Student: The target is an archaeal TIGR00295 family protein.
Target sequence: MKLKTHLQKLLTQHNCSKSVIRHSAAVADRALEIAKNFSVPIDATLVFTGAMLHDIGRGETHGLEHFISSARIVRKEGFSEDVARIVERHIGAGITAEEAGALGLPPQDYIAETPEEIVVSYADNLTSGTKRLTFDEARTRFVKRLGSSHPALSRLDAQHRQIHGWSKKS
Starting nanobody, numbered sequentially: QVQLVESGGGLVRPGGSLRLSCAASGSSISTYIMGWYRQAPGKQRELVARILKGGRKSYADSVKGRFTISRDNAKNAVYLQMNSLKPEDTAVYYCNALLTTGEGPNYWGQGTQVTVSS

Folding the sequences together gives this model.
């Protein structure tokens, strides 16, 4: 038993369904696989922890605001601010302060910045339930959800370029 | 293009201090995540500290409370203050610049040796 078992117990304690727990594990596995190829070393424990907990707020709400609930929960449970930033910034390709305000959320930026934050957000976007998507499949889903001219598409494309720019070519 | 040159390494006794400097040229570092990494013989290169373009700092657990990263965008430089040094801190220390926008190339310095020994 180790970190994974502890985090899954925490998800259960916060009323997360089995499907949320399985999804979170799939995202964590995908994020670590992607990050292993990075040319810059990353904090693998931070990536795993952030990915496993990113949807912990879905025990309280399935609405858009679950990432805010996730951040509050991980801070209350005593996790580092580094973990809280990952879970708070995992939604889609990020949300600007202006977009958050328009959606009735606290008006601040929720945009991933570090390799750890970006890889968790990216892996989540490429995971449907436990199924792994290609980038093109994920992008198609963003277009269906947001429309082809939504600014989040440019942010998603930038995440994809960042991930590939950091990845070793072998 | 960013070129990075580390300095300030050396031999120091356990409990001592060193201040590493990283001078950047070619482009402003203001838009980069700057970091210090280290590689001990026979080990993989590991993250020591990062400082984001907004100034937020993060540290590996092994150095928290002992090391402080800082940046001076006007001087195009990054620093690592290393206090309470231990033999386990012996490594080549590398400065890194990581671009967070557009395509994400990263740049490495040549490294500076830090040796902590009795």

Tutor: All structures and binding effects here are computed estimates that no experiment has checked.

Student: What does p.Arg56Lys + p.Leu99Phe do to the starting binder?

Tutor: It is predicted to bind much more weakly. The binder's Arg56, in CDR2, forms a salt bridge with target Asp82 while lying against the like-charged target Arg85. Leu99, in CDR3, only grazes target Gln162 and Trp166. Lysine keeps the charge and phenylalanine adds bulk, but the variant cannot be placed reliably, so either could be responsible. The start remains the template, the best design so far.

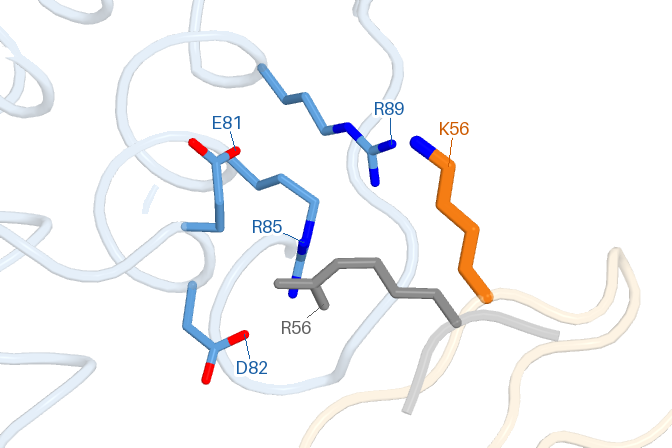
The p.Arg56Lys swap near target Asp82 and Arg85, with the old side chain gray, the new one orange and target residues blue. Each close-up shows one of several predicted models, with close polar atoms joined by dashes; the text counts only contacts that most of the models share.

Student: How does p.Arg50Ser + p.Leu98Phe compare?

Tutor: Predicted binding is far weaker, with no trustworthy pose. In CDR2, the binder's Arg50 forms a salt bridge with target Glu116, hydrogen-bonds to the backbone of target Pro41 and rests on target Pro115. Serine lacks both its reach and its charge. The binder's Leu98 sits against target Pro115 and Trp166, where a rigid ring may fit poorly.

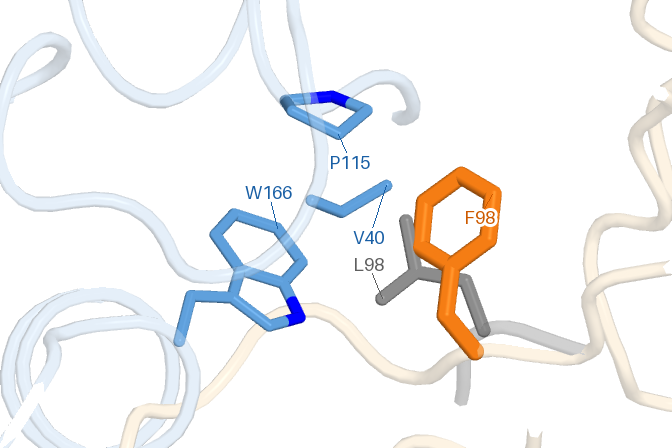
The p.Leu98Phe swap near target Val40, Pro115 and Trp166, with the variant laid onto the earlier pose.

Student: And p.Ile33Phe + p.Thr101Leu?

Tutor: This pair is also expected to bind much more weakly. The binder's Ile33, in CDR1, brushes target Glu113 and Thr114, and its Thr101 brushes target Gln162. Both swaps add hydrophobic bulk beside polar residues, but with the new pose uncertain, the contacts don't reveal the cause.

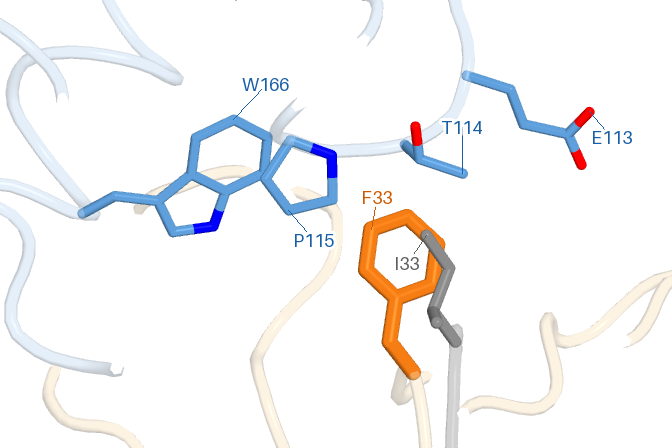
The p.Ile33Phe swap near target Glu113 and Thr114.

Student: What comes of p.Arg50Glu + p.Thr100Ala?

Tutor: The variant is predicted to bind far more weakly and finds no dependable position. Glutamate puts a negative charge where the binder's Arg50 pairs with target Glu116, plausibly turning attraction into repulsion. Alanine also strips the hydroxyl from the binder's Thr100, which lightly touches target Glu113 and Gln162.

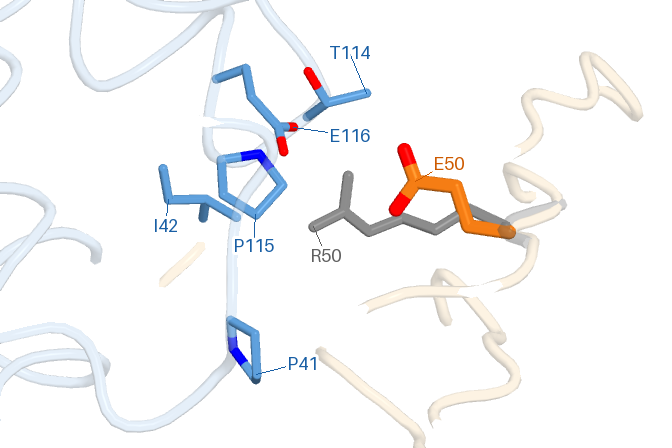
The p.Arg50Glu swap near target Pro41 and Glu116, with the variant laid onto the earlier pose.

Student: Next is p.Arg56Tyr + p.Glu103Pro.

Tutor: That is predicted to bind much more tightly, and it becomes the template. The binder's Tyr56 gives up the salt bridge, but hydrogen-bonds to both the side chain and backbone of target Asp82 and lies against target Glu81 and Arg85. A neutral ring with a hydroxyl probably suits this mixed-charge helix, engaging the acid without repelling the arginine.

The binder's Pro103 rests on target Arg161, as the glutamate did, and may stiffen CDR3. Its framework Trp108 loses contact with target Val40. Since the swaps arrive together, neither gets sole credit.

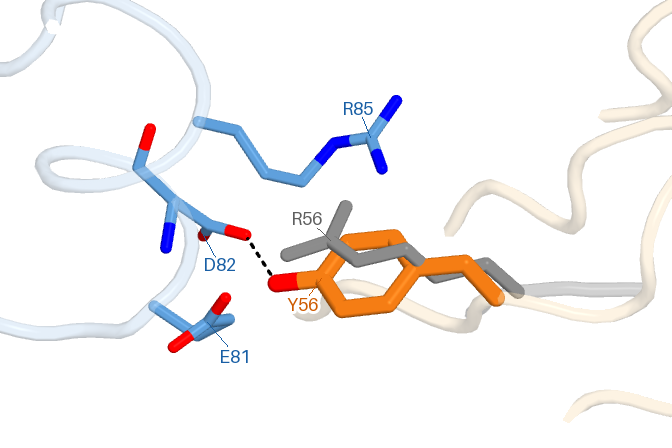
The p.Arg56Tyr swap with target Glu81, Asp82 and Arg85.

Student: On that template, what about p.Leu52Ile + p.Asn106Tyr?

Tutor: Binding is predicted to be much weaker. The binder's Asn106 now only skims target Ser39 and Val40, whereas Tyr106 presses against both and hydrogen-bonds to the serine's backbone. However, the binder's Ile52 loosens the hold leucine had on target Glu113 and Thr114. Framework Tyr37 and Arg45 lose contact with target Val40 and Pro41 respectively, and the binder's Arg50 loses its bond to that proline's backbone. The local gain seems outweighed by these losses.

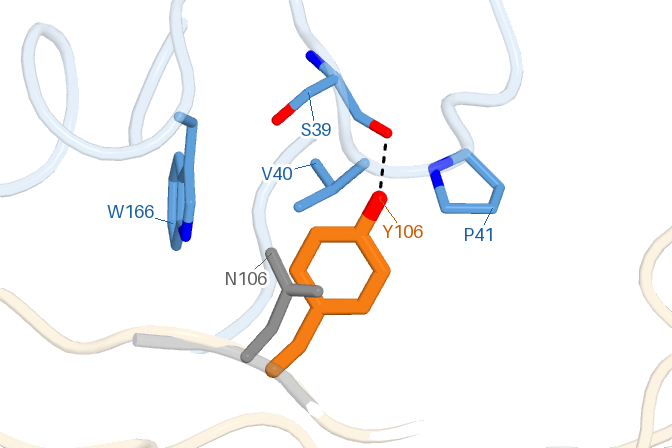
The p.Asn106Tyr swap near target Ser39, Val40 and Pro41.

Student: How does p.Thr100Tyr + p.Gly102Met fare?

Tutor: It is expected to bind far more weakly, and its placement is unreliable. In the template, the binder's Thr100 makes a backbone hydrogen bond to target Gln162, which the binder's Gly102 just touches. Two larger side chains might crowd that helix, and losing glycine could restrict how CDR3 bends.

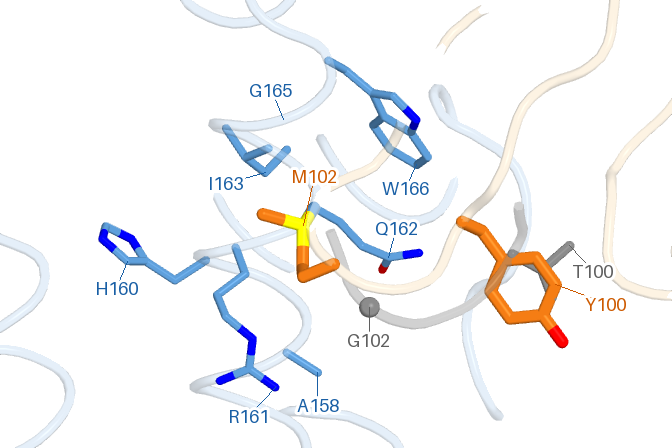
The p.Thr100Tyr and p.Gly102Met swaps near target Arg161, Gln162 and Trp166.

Student: What happens with p.Ile33Phe + p.Gly55Asp?

Tutor: Much weaker binding is predicted, again without a settled pose. The binder's Ile33 rests against target Thr114 in this template, and phenylalanine may be the wrong shape there. Its Gly55 has no lasting target contact, so any harm from aspartate could be indirect, perhaps through the shape of CDR2.

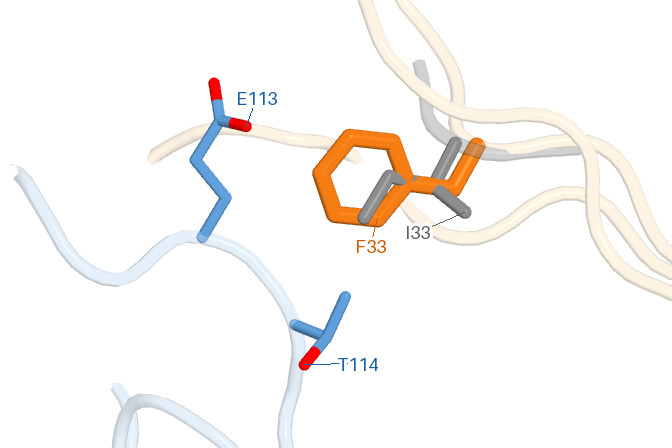
The p.Ile33Phe swap beside target Glu113 and Thr114.

Student: And p.Ile33Phe + p.Thr100Pro?

Tutor: This too is predicted to bind far more weakly. The binder's Pro100 keeps the backbone hydrogen bond to target Gln162, but its Phe33 lies against target Glu113 instead of Thr114. Meanwhile, the binder's Arg50 loses its contacts with target Pro41 and Pro115. Three weaker variants now share Phe33, suggesting that the ring disturbs this area, though it never appears alone.

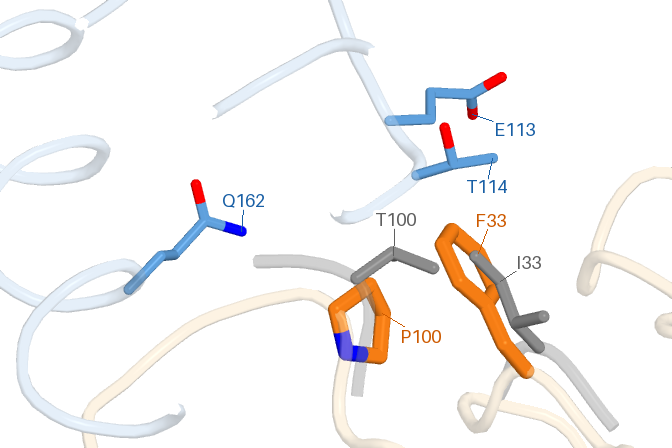
The p.Ile33Phe and p.Thr100Pro swaps with target Glu113, Thr114 and Gln162.

Student: What is the outcome for p.Arg50Glu + p.Thr101Glu?

Tutor: The prediction is much weaker binding, with no clear docking position. Once more, an acid replaces the binder's partner for target Glu116. The binder's Thr101 has only a glancing contact with target Gln162, so I suspect the charge reversal more.

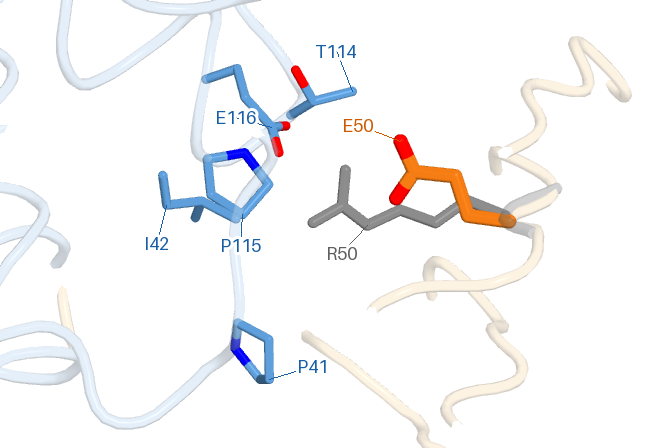
The p.Arg50Glu swap near target Pro115 and Glu116, with the variant laid onto the earlier pose.

Student: How about p.Pro105Asp + p.Asn106His?

Tutor: This step is predicted to bind more tightly and gives the new template. The binder's His106 settles against target Ser39 and Val40, which asparagine only skimmed. Its Gly104 regains a backbone hydrogen bond to target Trp166, present in the starting design, while its Pro103 eases away from target Arg161.

Neither proline nor aspartate at binder position 105 contacts the target steadily. Histidine's compact polar ring may suit the serine and valine, and removing proline may let CDR3 adjust, but the two effects can't be separated.

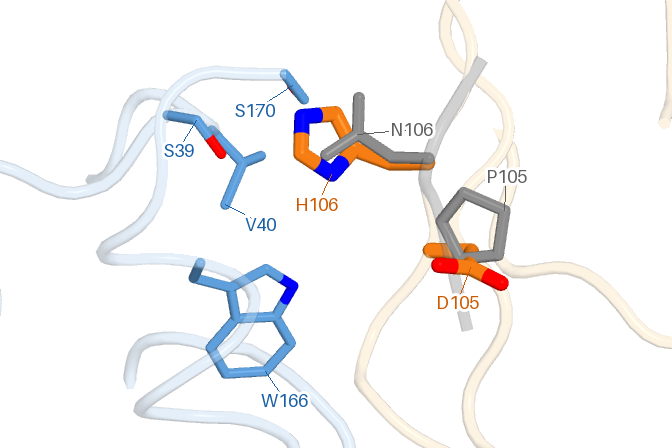
The p.Asn106His and p.Pro105Asp swaps near target Ser39, Val40 and Trp166.

Student: From there, what does p.Arg50Asn + p.Tyr59Met do?

Tutor: It is predicted to bind much more weakly, and the pose becomes uncertain. The binder's Arg50 still forms its salt bridge with target Glu116, which short, neutral asparagine cannot reproduce. Its Tyr59 has no consistent target contact, making the lost charge the likelier cause.

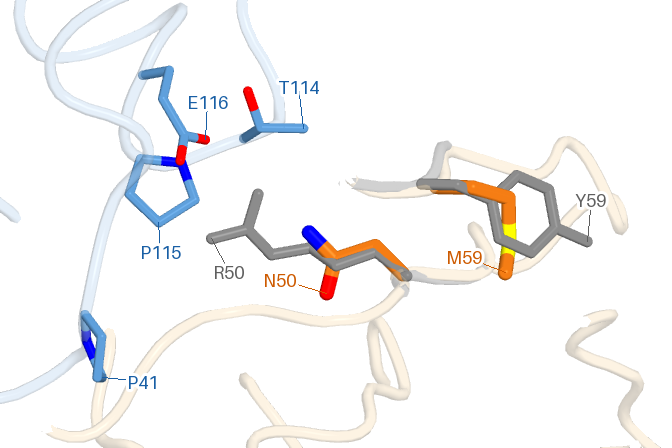
The p.Arg50Asn and p.Tyr59Met swaps with target Pro115 and Glu116, the variant laid onto the earlier pose.

Student: And p.Arg50Met + p.Ser58Thr?

Tutor: Far weaker binding is expected, with no reliable placement. Methionine keeps much of arginine's length but offers target Glu116 no charge, suggesting that filling the space is not enough. Threonine also adds a methyl group where the binder's Ser58 grazes target Asp82.

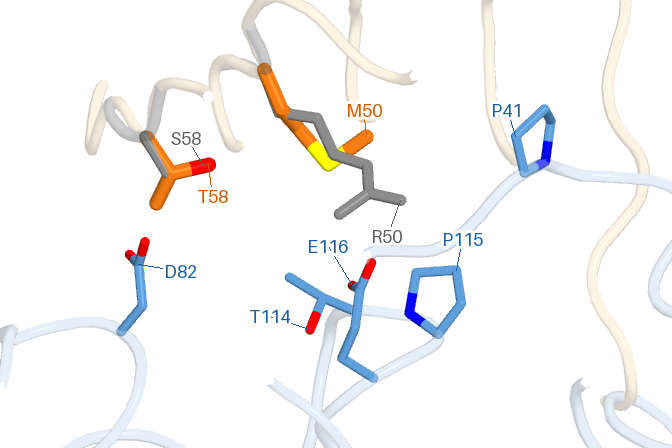
The p.Arg50Met and p.Ser58Thr swaps with target Asp82 and Glu116, the variant laid onto the earlier pose.

Student: What about p.Leu52Ile + p.Tyr56Trp?

Tutor: The pair is predicted to bind much more weakly, and no convincing complex emerges. Tryptophan is larger than the binder's Tyr56, which hydrogen-bonds to target Asp82, and lacks its hydroxyl. Isoleucine branches closer to the backbone than the binder's Leu52 and may sit less well on target Thr114, as it did earlier.

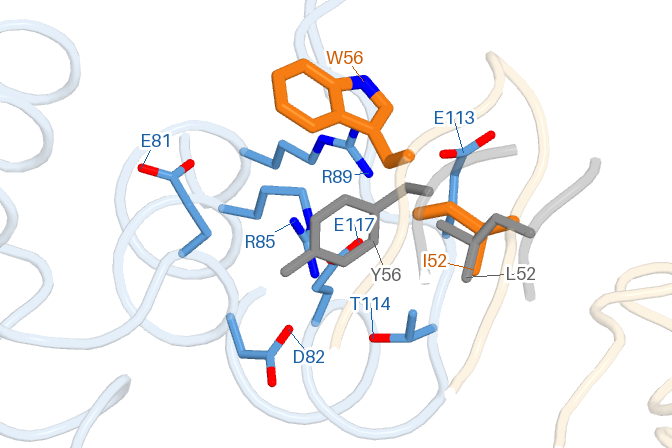
The p.Tyr56Trp and p.Leu52Ile swaps near target Asp82, Arg85 and Thr114.

Student: How does p.Arg50Gln + p.Gly104Asn turn out?

Tutor: Predicted binding is much weaker, and the pose is doubtful. Glutamine can hydrogen-bond but cannot form a salt bridge with target Glu116. The binder's Gly104 bonds through its backbone to target Trp166, and adding a side chain might hinder that close approach.

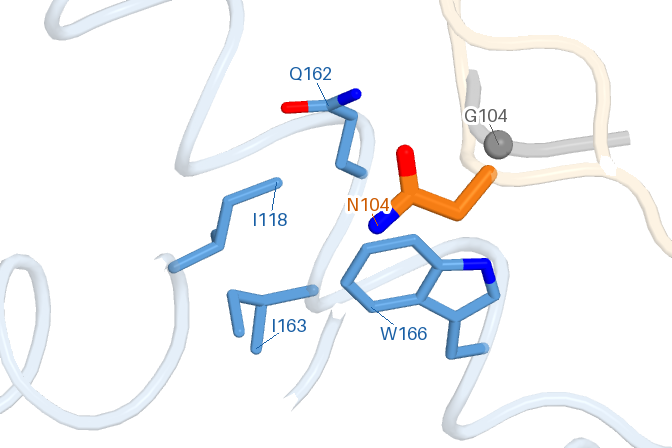
The p.Gly104Asn swap near target Gln162 and Trp166, with the variant laid onto the earlier pose.

Student: Then p.Arg50Asn + p.Tyr56Phe?

Tutor: It is expected to bind far more weakly, with no dependable pose. Phenylalanine keeps the ring but drops the hydroxyl available to target Asp82. Since the binder also loses its charged partner for target Glu116, this step can't show what the hydroxyl alone is worth.

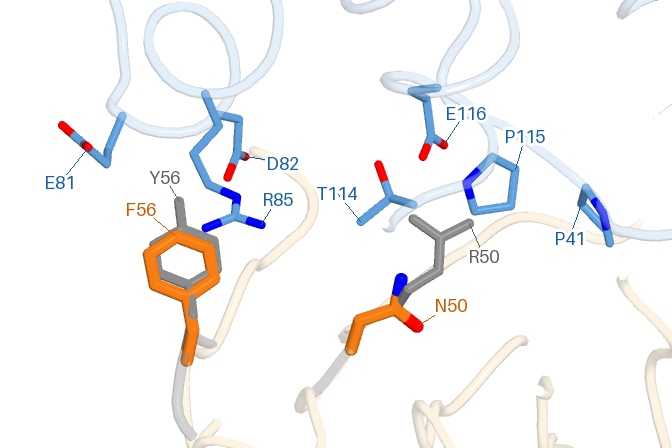
The p.Tyr56Phe and p.Arg50Asn swaps near target Asp82 and Glu116, with the variant laid onto the earlier pose.

Student: What does p.Tyr56Arg + p.Pro103Leu give?

Tutor: A binder predicted to bind much more weakly. Its Arg56 restores the salt bridge with target Asp82, but again sits by the like-charged target Arg85 and lacks tyrosine's contact with target Glu81. The binder's Leu103 leans on target Arg161, which proline only brushed, while its His106 loses contact with target Ser39. This supports Tyr56 and Pro103 as a pair without separating them.

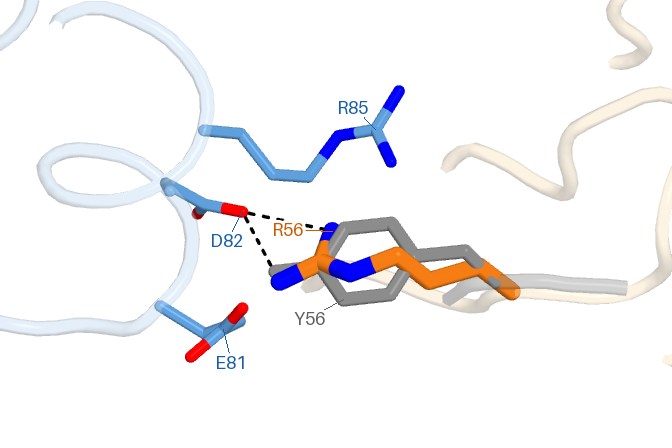
The p.Tyr56Arg swap with target Glu81, Asp82 and Arg85.

Student: And p.Arg50Tyr + p.Tyr56Gln?

Tutor: Here too the prediction is far weaker binding, without a credible pose. Tyrosine at binder position 50 brings no positive charge to target Glu116. Glutamine at position 56 might still hydrogen-bond to target Asp82, but has no ring to lay against target Glu81 and Arg85.

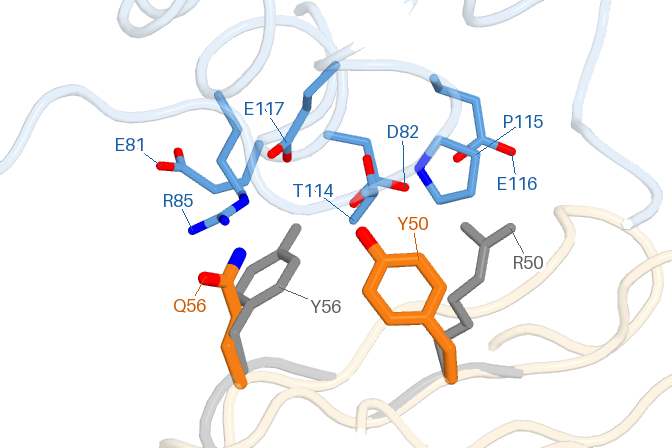
The p.Arg50Tyr and p.Tyr56Gln swaps near target Asp82, Arg85 and Glu116, with the variant laid onto the earlier pose.

Student: Which design is best overall?

Tutor: The template carrying p.Arg56Tyr + p.Glu103Pro + p.Pro105Asp + p.Asn106His. It has a confidently modelled interface and is predicted to bind much more tightly than the start.
Its sequence: QVQLVESGGGLVRPGGSLRLSCAASGSSISTYIMGWYRQAPGKQRELVARILKGGYKSYADSVKGRFTISRDNAKNAVYLQMNSLKPEDTAVYYCNALLTTGPGDHYWGQGTQVTVSS

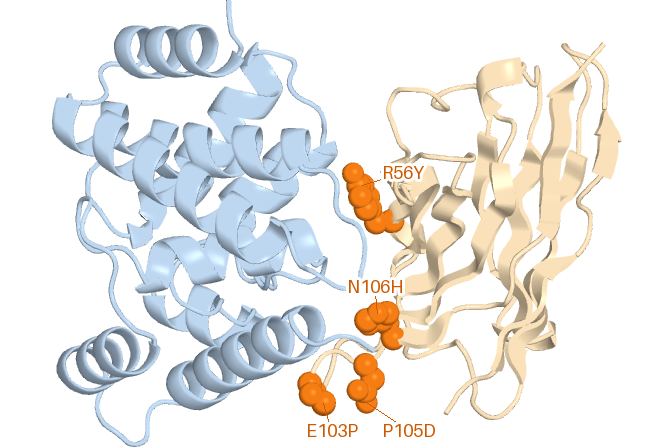
The whole final complex, with the target pale blue, the binder pale orange and side chains that differ from the start as orange spheres.

Student: So what does this target want from a binder?

Tutor: In CDR2, the predictions favor a long, positive side chain at position 50, where arginine pairs with target Glu116. At position 56 they favor tyrosine, a neutral ring that hydrogen-bonds to target Asp82 and lies along target Glu81 and Arg85. Between them, the binder's Leu52 covers target Thr114.

In CDR3, they favor leucine at 98 against target Pro115 and Trp166, with Thr100 and Gly104 making backbone hydrogen bonds to target Gln162 and Trp166 respectively. Histidine at 106 meets target Ser39 and Val40, accompanied by the binder's Pro103 and Asp105. Framework Tyr37, Arg45 and Trp108 gather around target Pro41.

The predictions disfavor neutral or acidic residues at binder position 50, phenylalanine at 33, isoleucine at 52, and added bulk in the CDR3 stretch facing target Gln162 and Trp166. Every swap came paired with another, so these preferences are inferences, best supported for Arg50.